# Editing a minibinder against ribosomal silencing factor RsfS

Target, RsfS from the Terrabacteria group: MSNLSIKDLALLAADTADDKKAEAIDVLDVQGLTVIADYFVICSANSDKQVRAVARAIEDKLAAKGIEPQRMAGMNDAKWVLIDYADVIVHVFKKSEREYYDLERLWSDAEKILRQDEEKVEEN

Starting binder: MSFEEKLEKFRKMVRKVLEKGVSEQYLEILKIYAGIFIVKNGGSEEELKELLKEIDEIYEEYKNQ

All structures here are predicted, and every binding outcome is computed from them rather than measured.

## Step 1: Q25E and I36T

Both edits fall in the binder's helix 2. Q25 lies against target Y100 and Y101 and hydrogen-bonds to Y100, while binder I36 touches target L82.

Predicted binding is weaker, and the variant has no reliable placement on the target. The new charge or the more polar threonine could be responsible. The starting design remains the incumbent, the best so far.

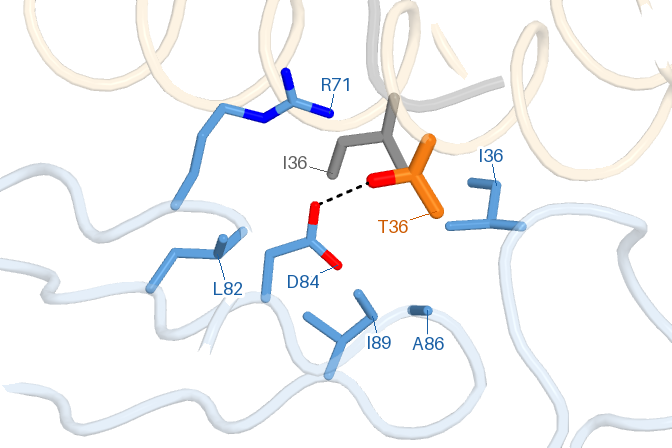
Binder I36T near target I36, L82 and I89, with the old side chain gray, the new one orange and target residues blue. Dashes in these pictures mark polar contacts in a single prediction; some don't hold up in repeat predictions, and the text doesn't count them.

## Step 2: K9Y

Binder K9, in helix 1, rests against V35 in a target loop.

The predicted effect is negative, leaving the binding arrangement uncertain. A rigid ring may fit this loop less easily than lysine's flexible chain. K9 stays.

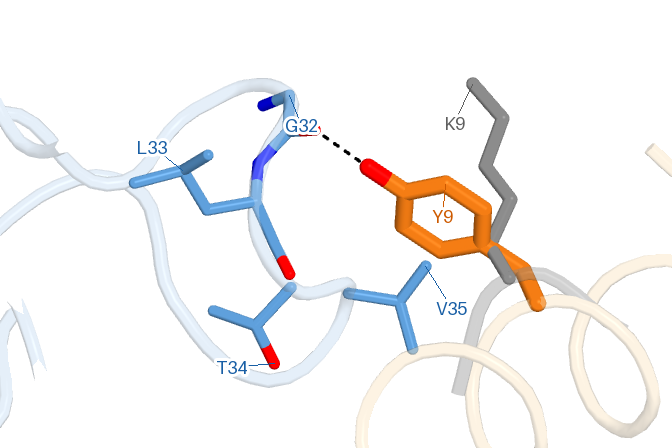
Binder K9Y beside target L33, T34 and V35.

## Step 3: M13G

M13, in the binder's helix 1, reaches target T34 and W107.

The edit is predicted to be harmful and is dropped. No dependable complex emerges, plausibly because glycine removes the nonpolar side chain and also tends to destabilize helices.

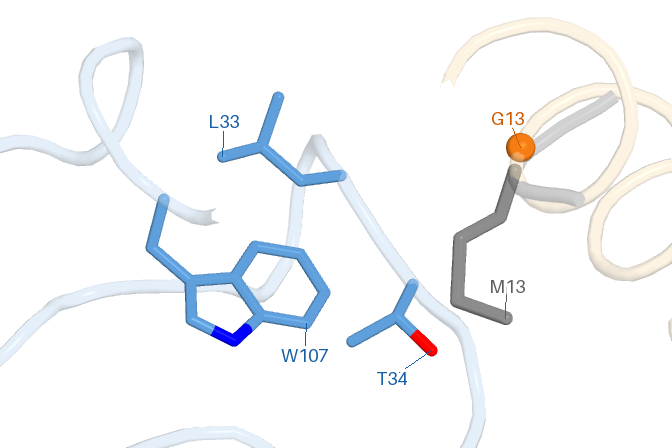
Binder M13G, overlaid on the earlier pose, with target T34 and W107.

## Step 4: K20M and K40M

Binder K20, in helix 1, touches target L106, hydrogen-bonds to R105 and S108, and forms a salt bridge with D109. In helix 2, binder K40 contacts target I36, hydrogen-bonds to the backbone of I36 and A86, and pairs with D87.

Predicted binding is reduced, with no trustworthy pose, so both lysines stay. Methionine has similar reach but cannot form salt bridges. That may matter at either site.

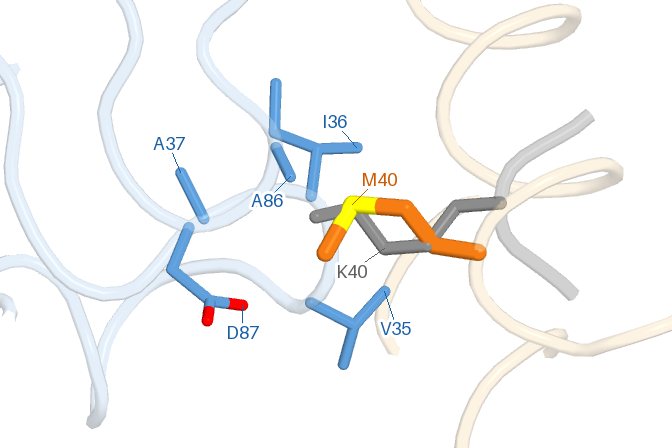
Binder K40M near target I36, A86 and D87.

## Step 5: Y26F

In the binder's helix 2, Y26 leans on target L106 and hydrogen-bonds to the backbone of D102.

This edit is predicted to be harmful, and the model cannot place the variant with confidence. Phenylalanine lacks only the hydroxyl, suggesting that this group helps seat the starting design. Y26 is retained.

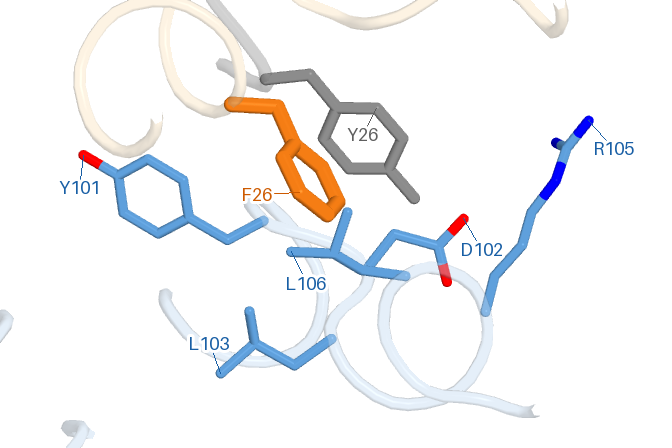
Binder Y26F, overlaid on the earlier pose, near target D102 and L106.

## Step 6: F37N

Binder F37, in helix 2, covers V35 and I36 of the target.

Predicted binding is weaker and the pose is doubtful, so the edit is discarded. A small polar amide is probably a poor partner for these nonpolar loop residues.

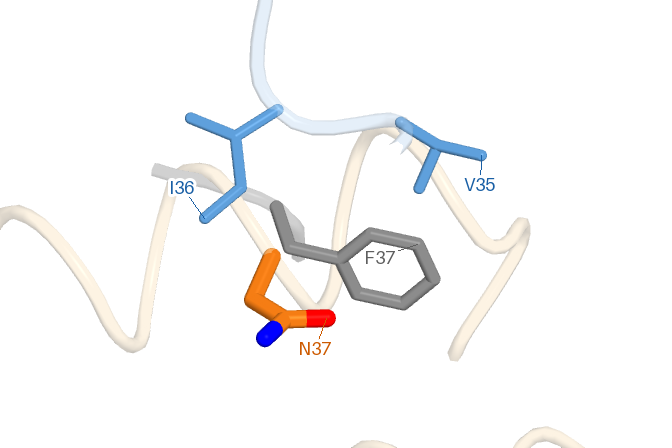
Binder F37N beside target V35 and I36.

## Step 7: K40L

Binder K40 now changes alone. It is the lysine that meets the target backbone at I36 and A86 and the carboxylate of D87.

The predicted effect is negative, with no convincing complex. Leucine offers nonpolar contact but no amino group, so the lysine's polar interactions likely matter. The incumbent stands.

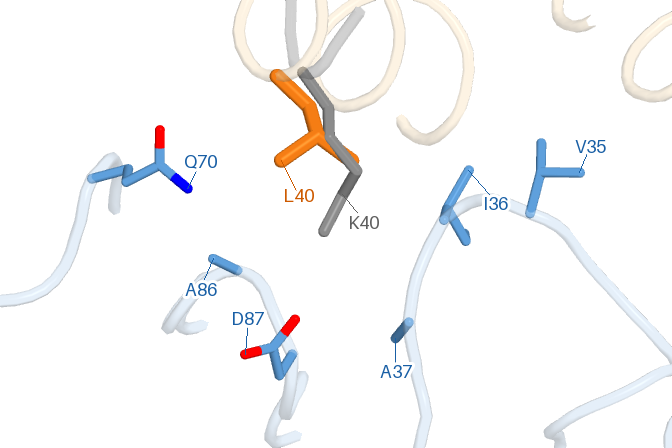
Binder K40L near target I36, A86 and D87.

## Step 8: Q25D and K40I

These edits replace binder Q25, which lies against target Y100 and Y101, and binder K40, the partner of target D87.

Predicted binding is reduced, the placement is unreliable, and neither edit is kept. Losing the lysine could be enough, as step 7 suggests, so aspartate's own effect is unknown.

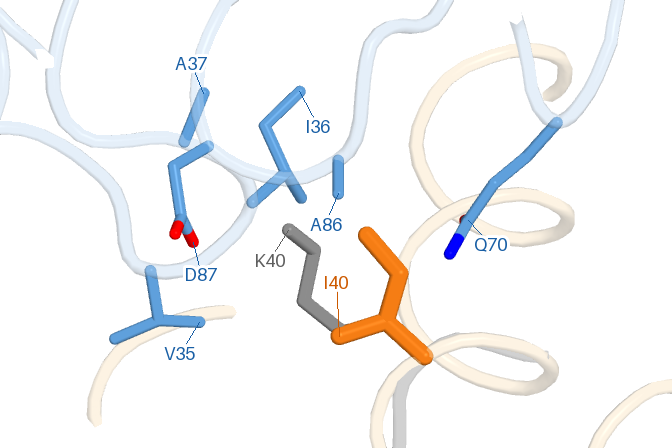
Binder K40I, overlaid on the earlier pose, near target I36, A86 and D87.

## Step 9: I32Q and I36V

A turn apart in the binder's helix 2, I32 and I36 face target strands, touching W80 and L82 respectively.

Predicted binding is stronger, and this variant becomes the incumbent. Q32 keeps the W80 contact and adds a hydrogen bond to target R71. V36, though smaller, now meets target I36, L82, D84 and I89.

Elsewhere, binder V39 reaches target Q70 and binder K20 bonds to the backbone of target L106, while binder Y33 loses its packing against target H91. The helix may settle more snugly, but neither edit can be credited alone.

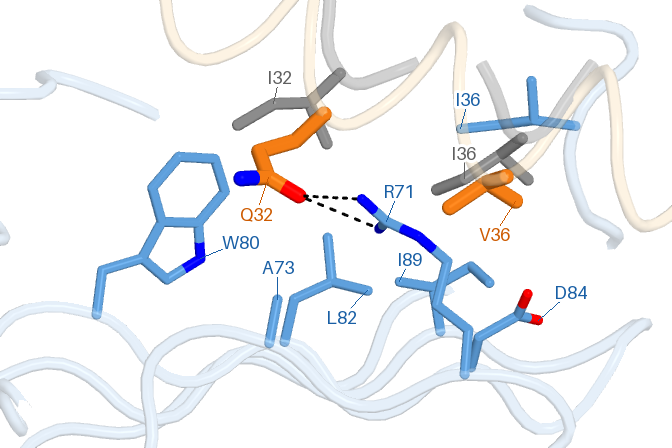
Binder I32Q and I36V with target I36, R71, W80, L82, D84 and I89.

## Step 10: I29V

Binder I29, in helix 2, sits among target W80, Y101 and L106.

Predicted binding is essentially unchanged. V29 keeps W80 and Y101 and trades L106 for L103, while binder V36 loses target D84 and I89. The site seems to accept either branched nonpolar residue, and the incumbent keeps I29.

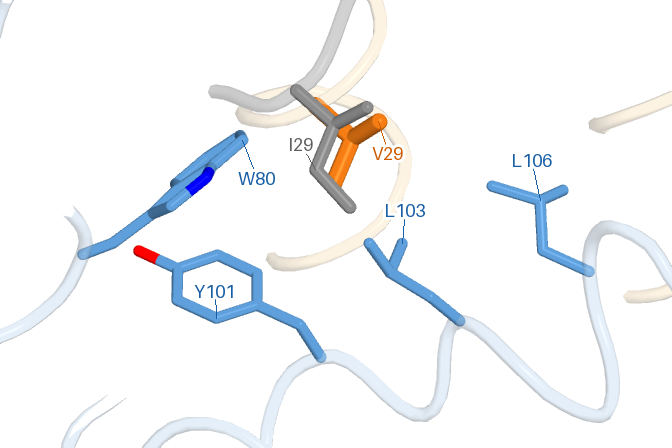
Binder I29V among target W80, Y101, L103 and L106.

## Step 11: V36N

Binder V36 nestles against target I36, L82, D84 and I89.

Predicted binding is much weaker, so valine stays. N36 hydrogen-bonds to target R71 and D84 but gives up valine's packing. Binder Y33 also shifts from target L82 toward H91, and binder F37 loses target I36. The new hydrogen bonds apparently cannot repay the lost nonpolar contact.

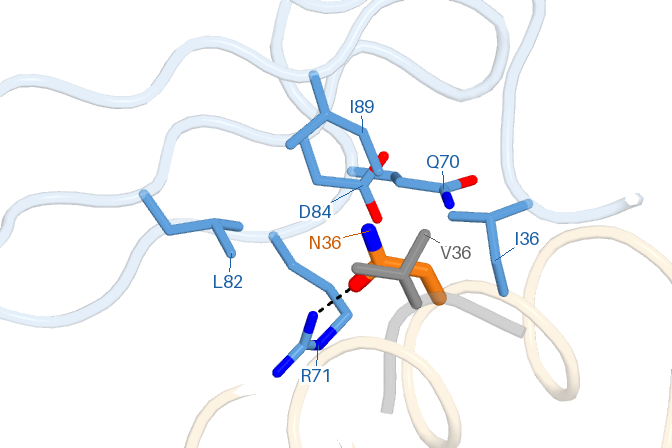
Binder V36N with target I36, R71, L82, D84 and I89.

## Step 12: K9D and V36R

Binder K9 touches target V35, and binder V36 occupies the site lined by target I36, L82, D84 and I89.

The predicted effect is strongly negative, no credible pose is found, and both edits are dropped. Arginine is probably too long and polar for valine's place, although the charge reversal at position 9 may contribute.

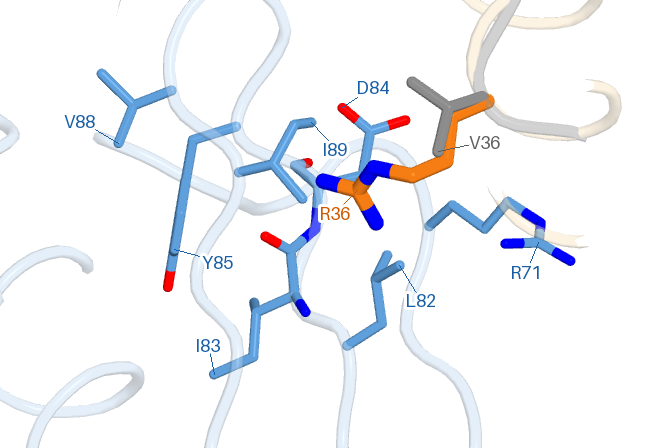
Binder V36R, overlaid on the earlier pose, near target R71, L82, D84 and I89.

## Step 13: V17Y and F37L

Binder V17, in helix 1, contacts target L106, while binder F37 covers target V35 and I36.

Together the edits are predicted to be harmless, with no clear gain, and are not carried forward. Y17 keeps L106 and hydrogen-bonds to the backbone of target Y101, whereas L37 only grazes its partners. Nearby, binder K6 replaces F10 against target V35. Gains and losses may cancel.

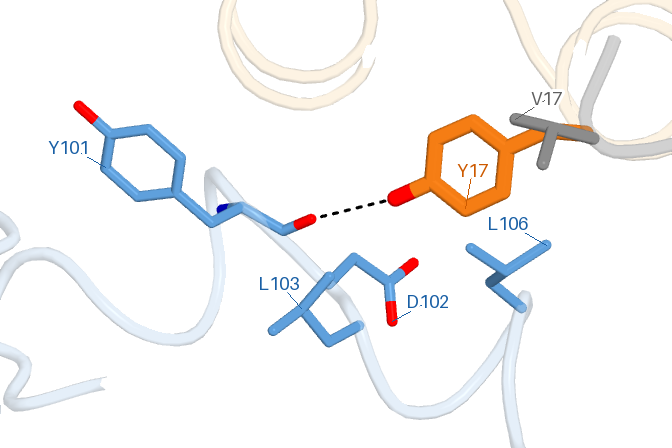
Binder V17Y near target Y101 and L106.

## Step 14: Q32Y

Binder Q32 lies against target W80 and hydrogen-bonds to R71.

Predicted binding is sharply reduced, and the model finds no secure placement. The bulky ring may crowd a space that accommodates glutamine or isoleucine. Q32 remains.

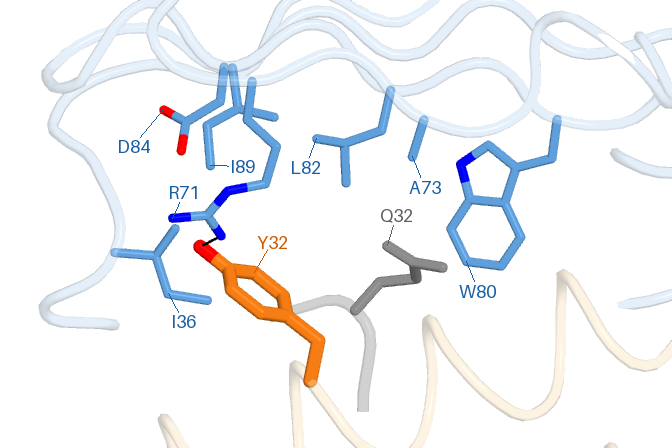
Binder Q32Y near target R71, W80 and L82.

## Step 15: V36G

This edit removes the side chain of binder V36, which contacts target I36, L82, D84 and I89.

It is predicted to be very harmful and is discarded. The pose becomes uncertain, probably because glycine leaves a gap and loosens the helix.

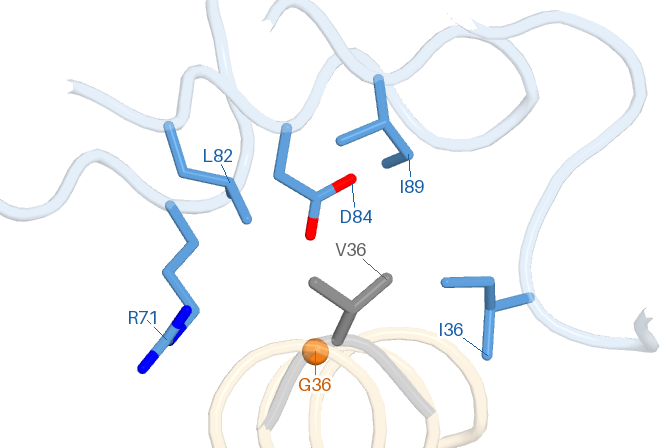
Binder V36G, overlaid on the earlier pose, with target I36, L82, D84 and I89.

## Step 16: Y33R

Binder Y33, in helix 2, contacts target I36, F40, L82 and W107 and hydrogen-bonds to H91.

Predicted binding is far weaker, with no reliable complex, so the tyrosine stays. Arginine would lose the ring and bring a charge into largely nonpolar surroundings, which is likely costly.

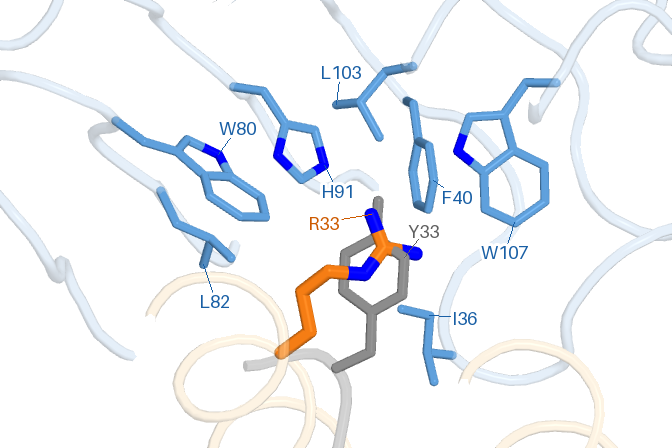
Binder Y33R among target I36, F40, L82, H91 and W107.

## Step 17: Y33I

Isoleucine now replaces binder Y33, whose ring sits among target I36, F40, L82 and W107, with a hydrogen bond to H91.

The predicted effect is severely negative, the pose is again in doubt, and the incumbent holds. Being nonpolar seems insufficient here. The site probably needs tyrosine's reach, its flat ring or its hydroxyl.

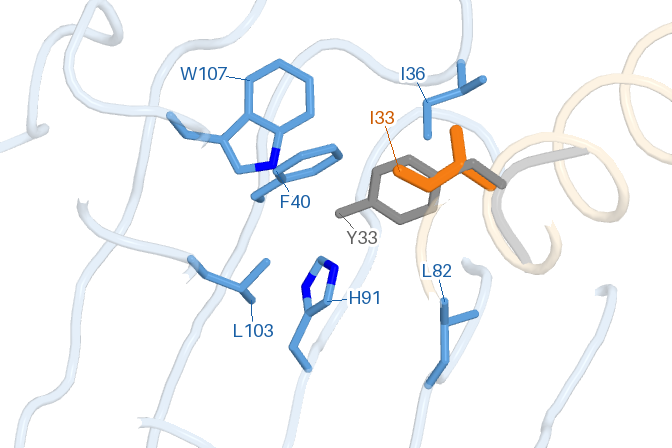
Binder Y33I, overlaid on the earlier pose, among target F40, H91 and W107.

## Step 18: G35V

Binder G35, in helix 2, makes only marginal contact with target R71.

The edit is predicted to be helpful and joins the incumbent. The new valine rests against R71, whose long side chain has a nonpolar stretch. Filling this space probably explains the gain, and replacing glycine may also steady the helix.

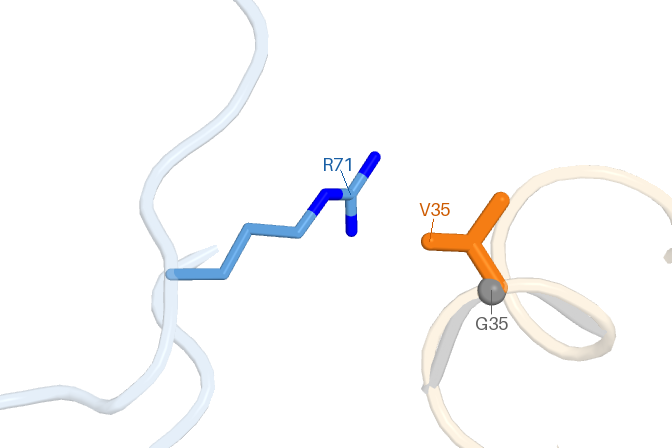
Binder G35V beside target R71.

## Step 19: Q25Y

In the incumbent, binder Q25 touches target Y100 and Y101 but no longer makes its initial hydrogen bond.

Predicted binding is improved, and the edit is kept. Y25 contacts the same tyrosines, and binder K20 gains a hydrogen bond to the backbone of target R105. An aromatic ring likely offers this aromatic patch a broader surface than glutamine does.

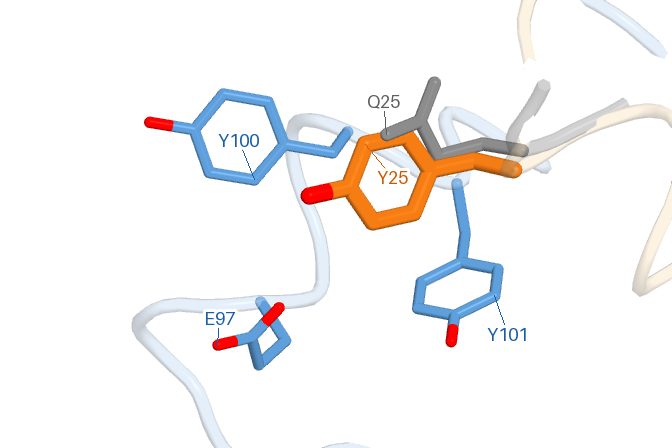
Binder Q25Y near target E97, Y100 and Y101.

## The resulting design

The best design overall carries Q25Y, I32Q, G35V and I36V, all in helix 2. Its predicted binding is much stronger than the starting design's, and its interface is modelled with confidence.

Final binder: MSFEEKLEKFRKMVRKVLEKGVSEYYLEILKQYAVVFIVKNGGSEEELKELLKEIDEIYEEYKNQ

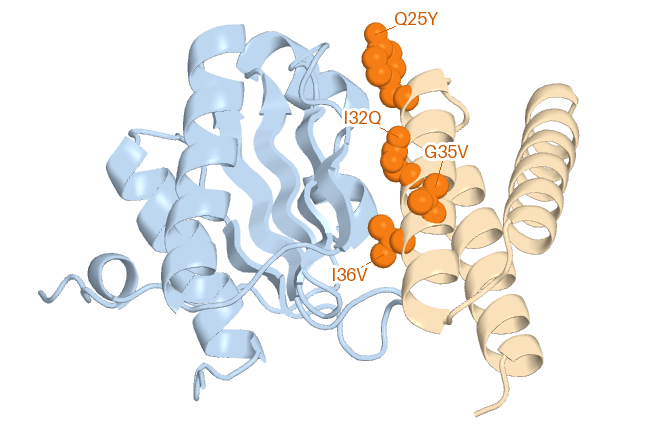
The final complex, with the target pale blue, the binder pale orange and the changed side chains as orange spheres.

## What RsfS wants from a binder

The predictions favor a helix with a closely fitted, mostly nonpolar face. Binder position 33 prefers tyrosine, set among target I36, F40, L82 and W107 and bonded to H91. Position 36 prefers a compact nonpolar side chain, with valine well suited to target I36, L82 and I89. Position 29 accepts isoleucine or valine against target W80 and Y101.

Around this core, the models favor binder Y25 against target Y100 and Y101, and binder V35 against target R71. Binder Q32 suits target R71 and W80, though its benefit appears only alongside I36V. Keep the binder's K40 for target D87, its M13 for target W107, and its Y26 and K20 beside target L106, noting that K20 is never edited alone. The target's V35 and I36 loop appears well served by binder K9, F10 and F37.

On the binder, the predictions argue against glycine at 13 or 36, asparagine at 36 or 37, tyrosine at 9 or 32, phenylalanine at 26, arginine or isoleucine at 33, and nonpolar replacements at 40. Above all, they disfavor trading well-fitted nonpolar packing for extra hydrogen bonds.